# Mutations at the interface between a minibinder and MotX

The site on the sodium-type flagellar protein MotX, from Gammaproteobacteria, posed a problem of mixed chemistry. Its largely helical surface set basic and acidic side chains among aromatic and aliphatic ones, and any charge that a binder covered would need a partner to offset its lost water.

Target sequence: MKRRWLAWLWPAGLLLSTAVYADGGSPVEVYQQEALLREIDSEQHLKQVQADQCQLVQDIELRARQAEYPAYQFLWGDMLTEGVCIPQNPELGVYYLRRAAQQALPAAFLRLGQLYRQGRFVQADADKAVRFFREAASLGNTHARIELAQMLVANQGSPLDYEDTYRWLSETIVQAPAQHQLISRLRAALAARMPANAVQRATRQNGFW

Starting minibinder, 73 residues: MRKYTLDELYDIFLDEMETIVFEVREENGSNNPALNEGLDAFLSILESKPFQQFFNKIIKGLGFDFDEDDRRR

A model of the two together, with the target as the first chain:
């Protein structure tokens, strides 16, 4: 009886010391790809790197250079363009954003579209911005579908994109009422610019009821 | 998604060439002025109107599908 009690009490103190070490701002694990993709989609990835006290900078750079996962190329590119945890290097940052886009990461297309729309780190180019937003929108990115529709209703880009954009907005589900209203207005504005048969085609692909 | 226009295909081509030029520049380490001048001249040729016209002829001759952009009429 006594020997069992004494042996059990000693290990419990060591387990608590291990937990404190894990909480004390010690080394953090490299992000799992699915978790990183969720942070990117919620636009929390840069805040997360800063919350980790920039401990993963070298690991992120290494994984971005290995080019196996577009999420790391995007994260590294975004850190370089914004100067998060490292000195700002926009030219290298845009290079990594392009590498992530070449691997069809929707967030990379969205980011490149925003840079070309704003003329940030690149010369402003509305036609390039529309093309990049279209790439992200075709991959299901809600933010890019809204950006694309807004540019089209402002007479930027090409009428060639009206039918696909109308269909993509119709497929998009959002929970925030303000976003739902925005999408409804953009759909109506696109439909007003389209022939009736184009609106019917875009609606027919969703009409399986 | 709709087919790319000729201008969009050319723009995608230029984006890929800029990526390659950046990689060649970085592979040679830090500053190399002669290489950088050569790479800049190469990109300038690819961005020129005569090269774009040549690019368009090649795309049409190979039979790639593309959409005409009505805005450019």
């Amino acid at each position: 009886m006594k020997r069992r009690w004494l042996a059990w009490l000693w290990p419990a103190g060591l387990l608590l010391s291990t937990a404190v070490y894990a909480d004390g701002g010690s080394p953090v694990e490299v992000y799992q790809q699915e978790a990183l993709l969720r942070e990117i989609d919620s636009e929390q990835h840069l805040k997360q790197v800063q919350a980790d006290q920039c401990q993963l900078v070298q690991d992120i750079e290494l994984r971005a250079r290995q080019a196996e996962y577009p999420a790391y190329q995007f994260l590294w590119g975004d850190m370089l363009t914004e100067g998060v945890c490292i000195p700002q290097n926009p030219e290298l940052g845009v290079y990594y954003l392009r590498r992530a886009a070449q691997q069809a990461l929707p967030a990379a297309f969205l980011r490149l579209g925003q840079l070309y729309r704003q003329g940030r780190f690149v010369q402003a180019d509305a036609d390039k911005a529309v093309r990049f937003f279209r790439e992200a929108a075709s991959l299901g990115n809600t933010h890019a579908r809204i950006e694309l529709a807004q540019m089209l209703v402002a007479n930027q880009g090409s009428p060639l994109d009206y039918e696909d954009t109308y269909r993509w907005l119709s497929e998009t589900i959002v929970q925030a009422p303000a976003q739902h209203q925005l999408i409804s207005r953009l759909r109506a504005a696109l439909a007003a610019r389209m022939p009736a048969n184009a609106v019917q085609r875009a609606t027919r692909q969703n009409g399986f009821w | 998604m709709r087919k790319y226009t000729l201008d969009e295909l050319y723009d995608i081509f230029l984006d890929e060439m800029e990526t390659i030029v950046f990689e060649v520049r970085e592979e040679n380490g830090s500053n190399n002025p002669a290489l950088n001048e050569g790479l800049d001249a190469f990109l300038s040729i690819l961005e020129s109107k005569p090269f774009q016209q040549f690019f368009n002829k090649i795309i049409k001759g190979l039979g790639f599908d593309f959409d005409e952009d009505d805005r450019r009429r």

All structures and binding outcomes described here came from computation, and none was measured. Each trial mutated the template, meaning the best binder so far, and was compared with it.

Trial 1. E8D shortened a first-helix glutamate that lay against target R131 and formed a salt bridge with R134, while F22I replaced a ring resting on target E91, L92 and Y95. Predicted affinity fell sharply. No reliable binding mode emerged, so lost reach and lost aromatic surface remained only plausible explanations.

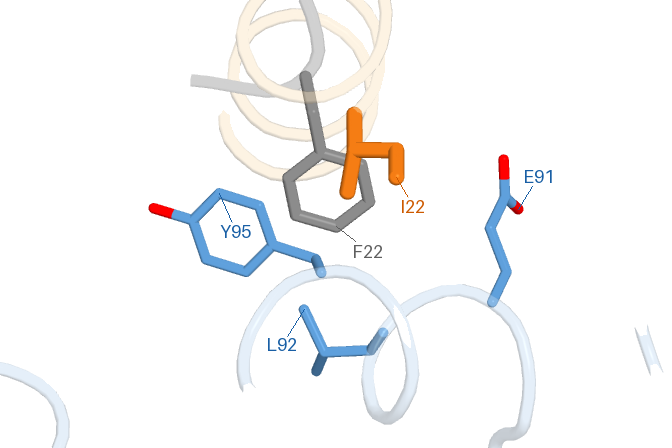
F22I beside target E91, L92 and Y95, with the old side chain gray, the new one orange and target residues blue. These views use one predicted model apiece and draw its polar contacts as dashes; some don't hold up in repeat predictions, and the text doesn't count them.

Trial 2. E8T altered the same partner of target R134, and R71P replaced a C-terminal loop residue touching target P159. The pair was predicted to destabilize the complex. The binder shifted, T8 only grazed target R131 and E135, and P71 brushed target L160. Binder M1 also left target R134 and W168, which may have compounded the loss of the salt bridge.

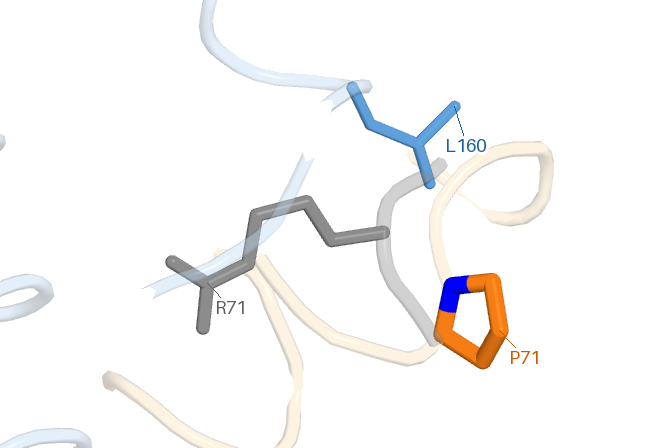
R71P near target L160, with the old binder overlaid on the new pose.

Trial 3. R2Q changed an N-terminal loop arginine that touched target L160, paired with D161 and made a backbone hydrogen bond to D164. E18R reversed a first-helix charge at the edge of target R98. Predicted affinity dropped steeply, and the binder could not be placed with confidence. A lost salt bridge or new repulsion could have been responsible.

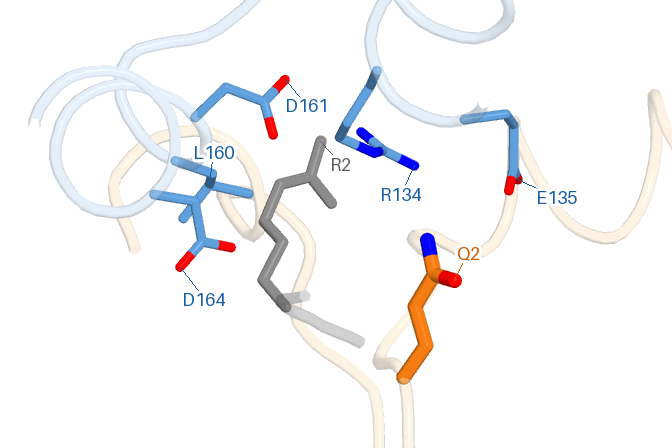
R2Q overlaid on the template's pose, near target R134, L160, D161 and D164.

Trial 4. F22R put a charge in place of the ring on target E91, L92 and Y95, while D67T and E68F changed loop residues without steady contacts. Strong destabilization was predicted, with no dependable pose. Arginine probably suited that partly nonpolar patch poorly, although its effect was not isolated.

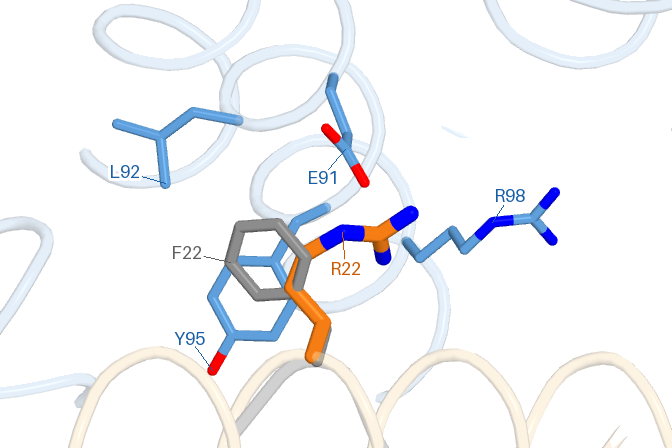
F22R overlaid on the template's pose, near target E91, L92, Y95 and R98.

Trial 5. R2E reversed the charge facing target D161, I12M changed a first-helix contact with target R131, and E23S removed a glutamate bonded to target Y95 and R99. A large fall in predicted affinity followed. In the shifted pose, M12 still met target R131, but E2 had no lasting partner and S23 scarcely reached target Y95. Repulsion from the target's acids may have dislodged the binder's N-terminus.

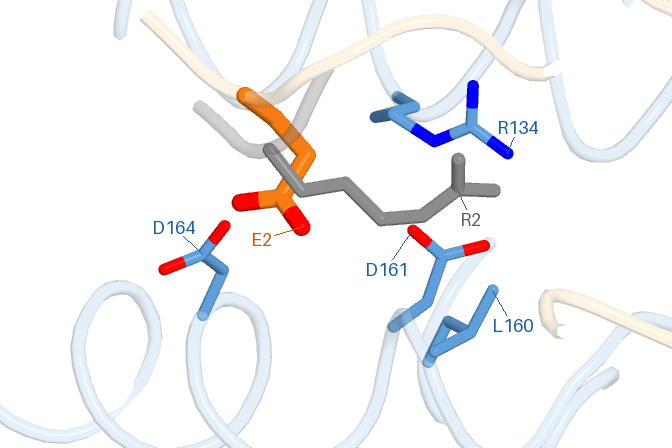
R2E with target R134, L160, D161 and D164.

Trial 6. E8Q neutralized the partner of target R134, and E23A truncated the side chain engaging target Y95 and R99. Together they were predicted to destabilize the complex greatly. No trustworthy pose remained, but removing two acids opposite arginines was a likely cause.

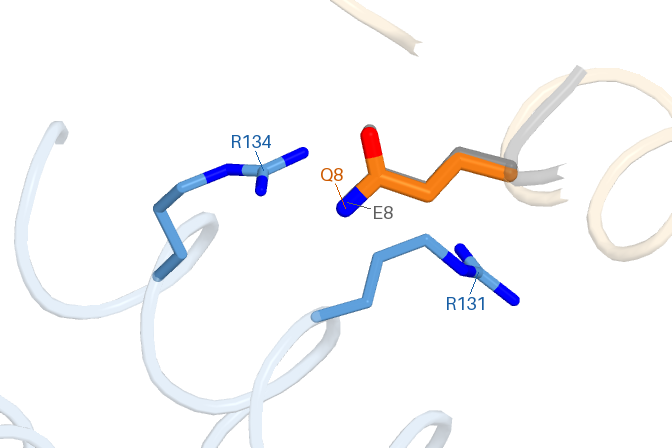
E8Q overlaid on the template's pose, near target R131 and R134.

Trial 7. E23D shortened the acid contacting target Y95 and R99, E47R changed a second-helix residue outside the interface, and R71S trimmed the contact with target P159. Predicted affinity was essentially unchanged, and the template was retained. D23 kept its packing and hydrogen bond with target Y95 but lost the R99 salt bridge, suggesting that this bridge was dispensable. R47 and S71 made no steady contacts.

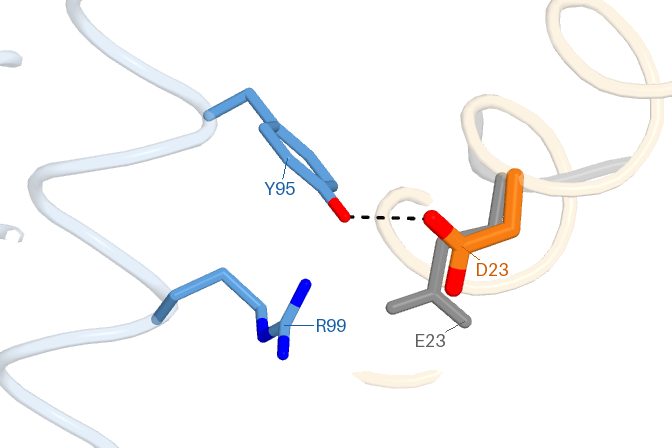
E23D with target Y95 and R99.

Trial 8. R2Y and E8Q replaced the partners of target D161 and R134, respectively, and E68F changed an unengaged loop residue. Predicted affinity fell far below the template's. The binding mode was uncertain, though the removal of two complementary charges offered a reasonable explanation.

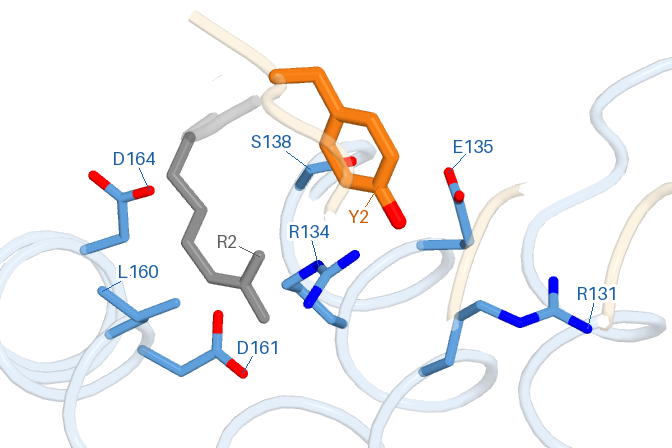
R2Y overlaid on the template's pose, near target R134, L160, D161 and D164.

Trial 9. E8Y introduced a ring opposite target R131 and R134, and E23D again shortened the acid at target Y95 and R99. The modelled complex was severely destabilized and lacked a reliable pose. Because E23D had been tolerated in trial 7, E8Y was the likelier cause.

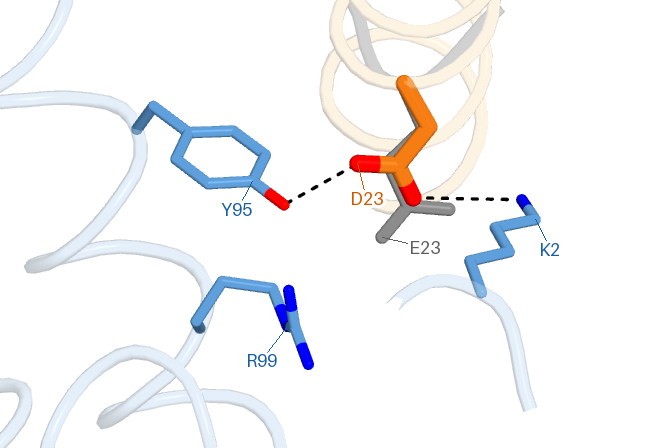
E23D with target K2, Y95 and R99.

Trial 10. F22H changed the ring covering target E91, L92 and Y95, and R71M replaced the arginine against target P159. Predicted affinity fell. H22 retained only target Y95, and M71 had no persistent contact. Since trial 7 had tolerated losing the P159 contact, the smaller, more polar ring probably mattered more.

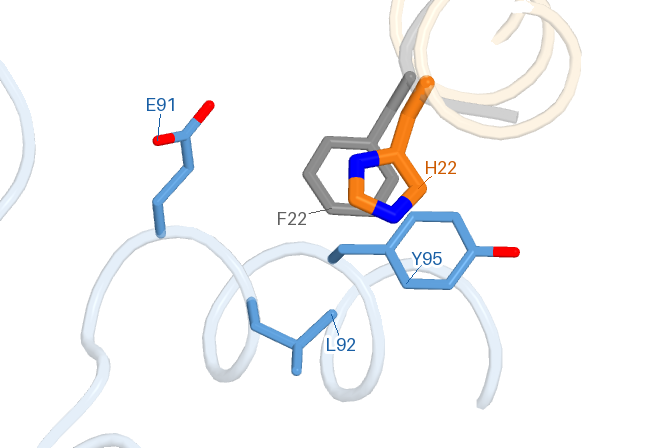
F22H with target E91, L92 and Y95.

Trial 11. V21A and A41G reduced helical residues that had no steady target contact, while R71S shortened the neighbor of target P159. Predicted stability stayed about level, and the mutations were not kept. None of the new residues engaged the target, and binder T19 lost its hydrogen bond to target Q102, apparently at little cost.

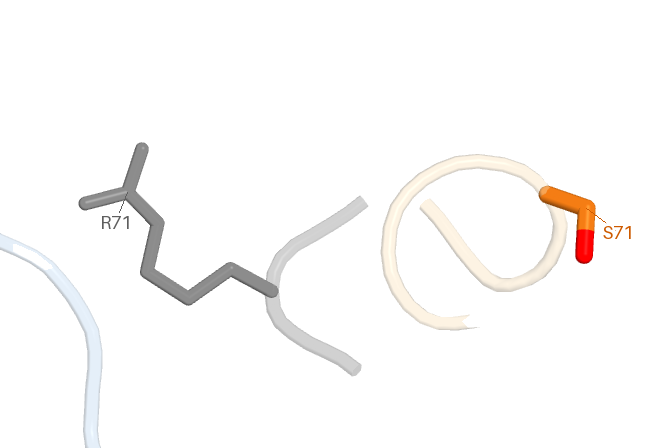
R71S, with the old binder overlaid on the new pose and no target residue near enough to draw.

Trial 12. R2P removed the arginine at target L160, D161 and D164, and E16R replaced a first-helix hydrogen-bond partner of target Q102. These mutations were predicted to destabilize the complex markedly. The binder moved, with R16 touching target Q102 without the hydrogen bond and P2 merely skimming target E135. Binder M1 lost target R134, S138 and W168, consistent with R2 having anchored the loop.

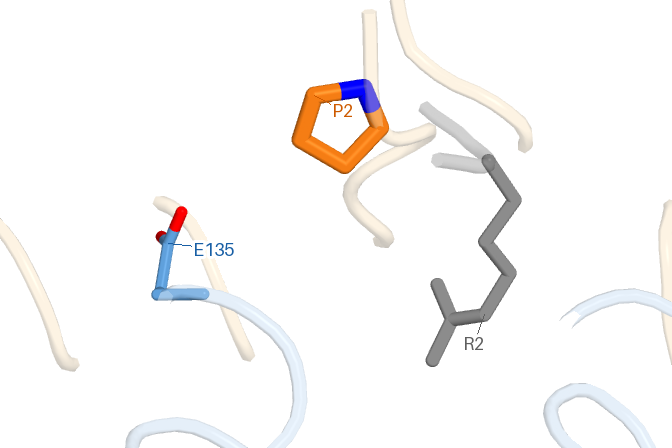
R2P near target E135, with the old binder overlaid on the new pose.

Trial 13. D11Y replaced a first-helix acid bridging target K128 and R131, and D69N altered a loop residue hydrogen-bonded to target S158. The loss of predicted affinity was large. Without a credible pose, crowding by tyrosine could not be distinguished from an effect of the loop mutation.

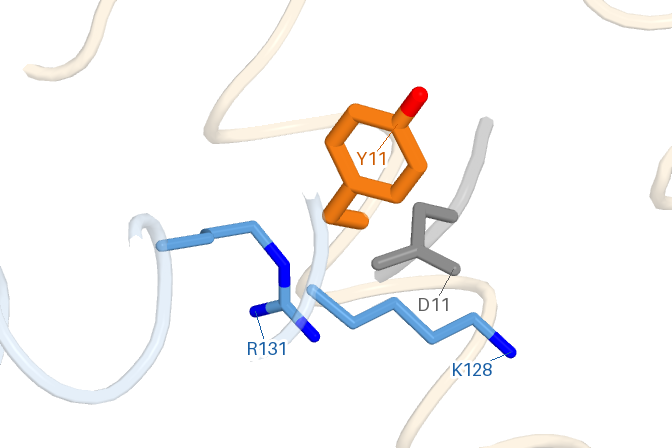
D11Y with target K128 and R131.

Trial 14. D11S removed the same acid from target K128 and R131, while T19I replaced a first-helix threonine that touched target Y95 and hydrogen-bonded to Q102. Predicted affinity rose, and this variant became the template. S11 hydrogen-bonded to target R131, I19 nestled against target Y95, R98 and Q102, and binder Y4 gained contact with target R134. Broader nonpolar packing may have outweighed the lost salt bridges, although neither mutation was tested alone.

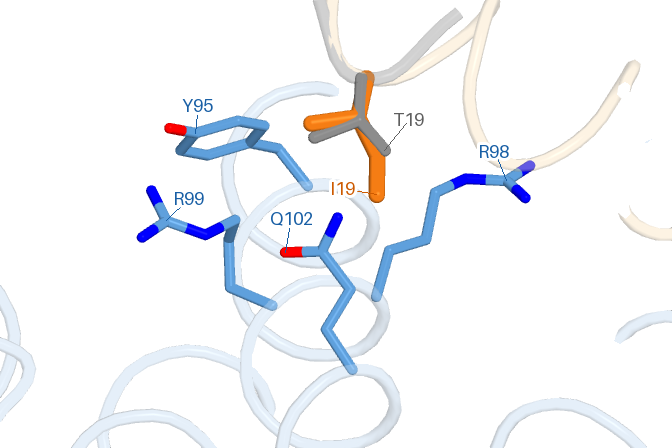
T19I with target Y95, R98, R99 and Q102.

Trial 15. L9Y and I20K in the first helix, and F64I in the C-terminal loop, changed residues lacking steady target contacts. The combination was predicted to stabilize the complex and was carried forward. Y9 and K20 stayed unengaged, and I64 only brushed target W5. As the pose shifted, binder E18 met target R98, while binder D15 lost its salt bridge there and binder M1 and Y4 each lost a contact. These changes did not explain the gain.

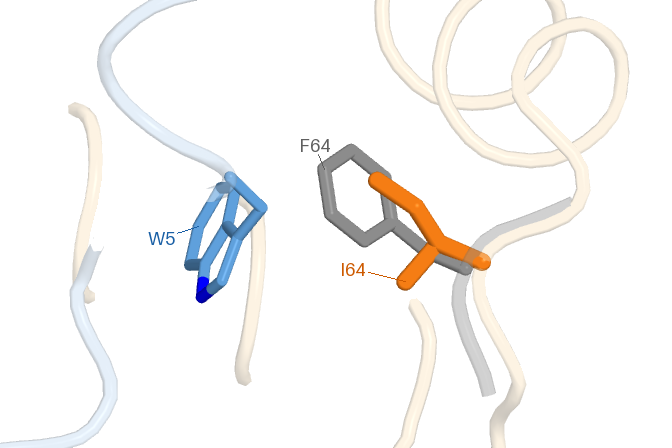
F64I near target W5, with the old binder overlaid on the new pose.

Trial 16. E68I replaced a loop acid grazing target L160. R71S removed an arginine that, in this template, paired with target D127, hydrogen-bonded to the G157 backbone and lay along G157, S158 and P159. Predicted affinity rose, and both mutations were kept. I68 still only grazed target L160, S71 rested on target P159, and binder R72 took over the backbone hydrogen bond. The smaller serine may have made room for its neighbor, but earlier combinations containing R71S had brought no gain, so I68 or the new template could have mattered.

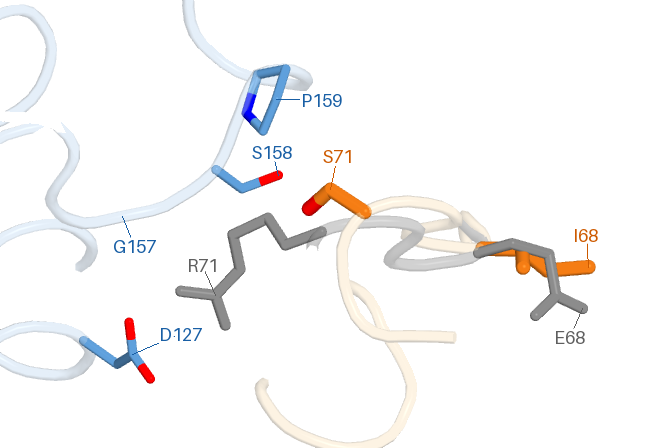
R71S and E68I with target D127, G157, S158 and P159.

The best design came from trial 16 and carried L9Y, D11S, T19I, I20K, F64I, E68I and R71S. Its predicted affinity was far above that of the starting binder, and its interface was modelled with confidence.

Final sequence: MRKYTLDEYYSIFLDEMEIKVFEVREENGSNNPALNEGLDAFLSILESKPFQQFFNKIIKGLGIDFDIDDSRR

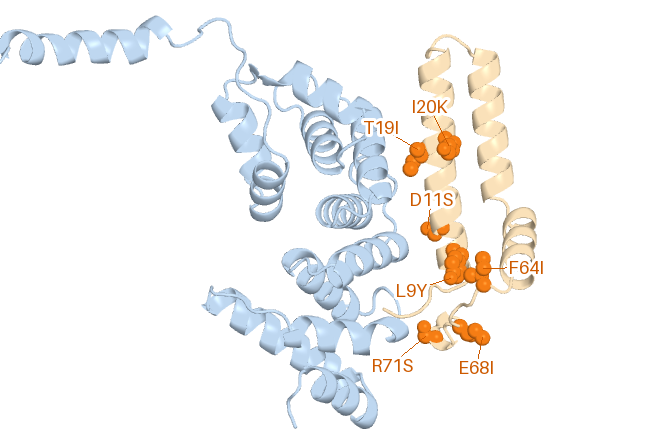
The final complex, with the target pale blue, the binder pale orange and side chains that differ from the start as orange spheres.

Although mutations were always tested in groups, the predictions favored a helix presenting acids to the target's basic residues: binder E8 to R134, and binder D15 to K128 and R131. A small hydrogen-bonding serine served at binder position 11. Around target Y95, they favored a branched nonpolar side chain at binder position 19, phenylalanine at 22 and an acid of either length at 23, with binder E16 bonding to nearby target Q102. In the loops, binder M1 lay on target W168, binder R2 paired with target D161, and binder D69, S71 and R72 engaged the target segment from G157 to L160. The predictions argued against replacing binder R2, E8 or F22, since every variant that did so fared worse, and more tentatively against tyrosine at 11, arginine at 16 or a small neutral residue at 23.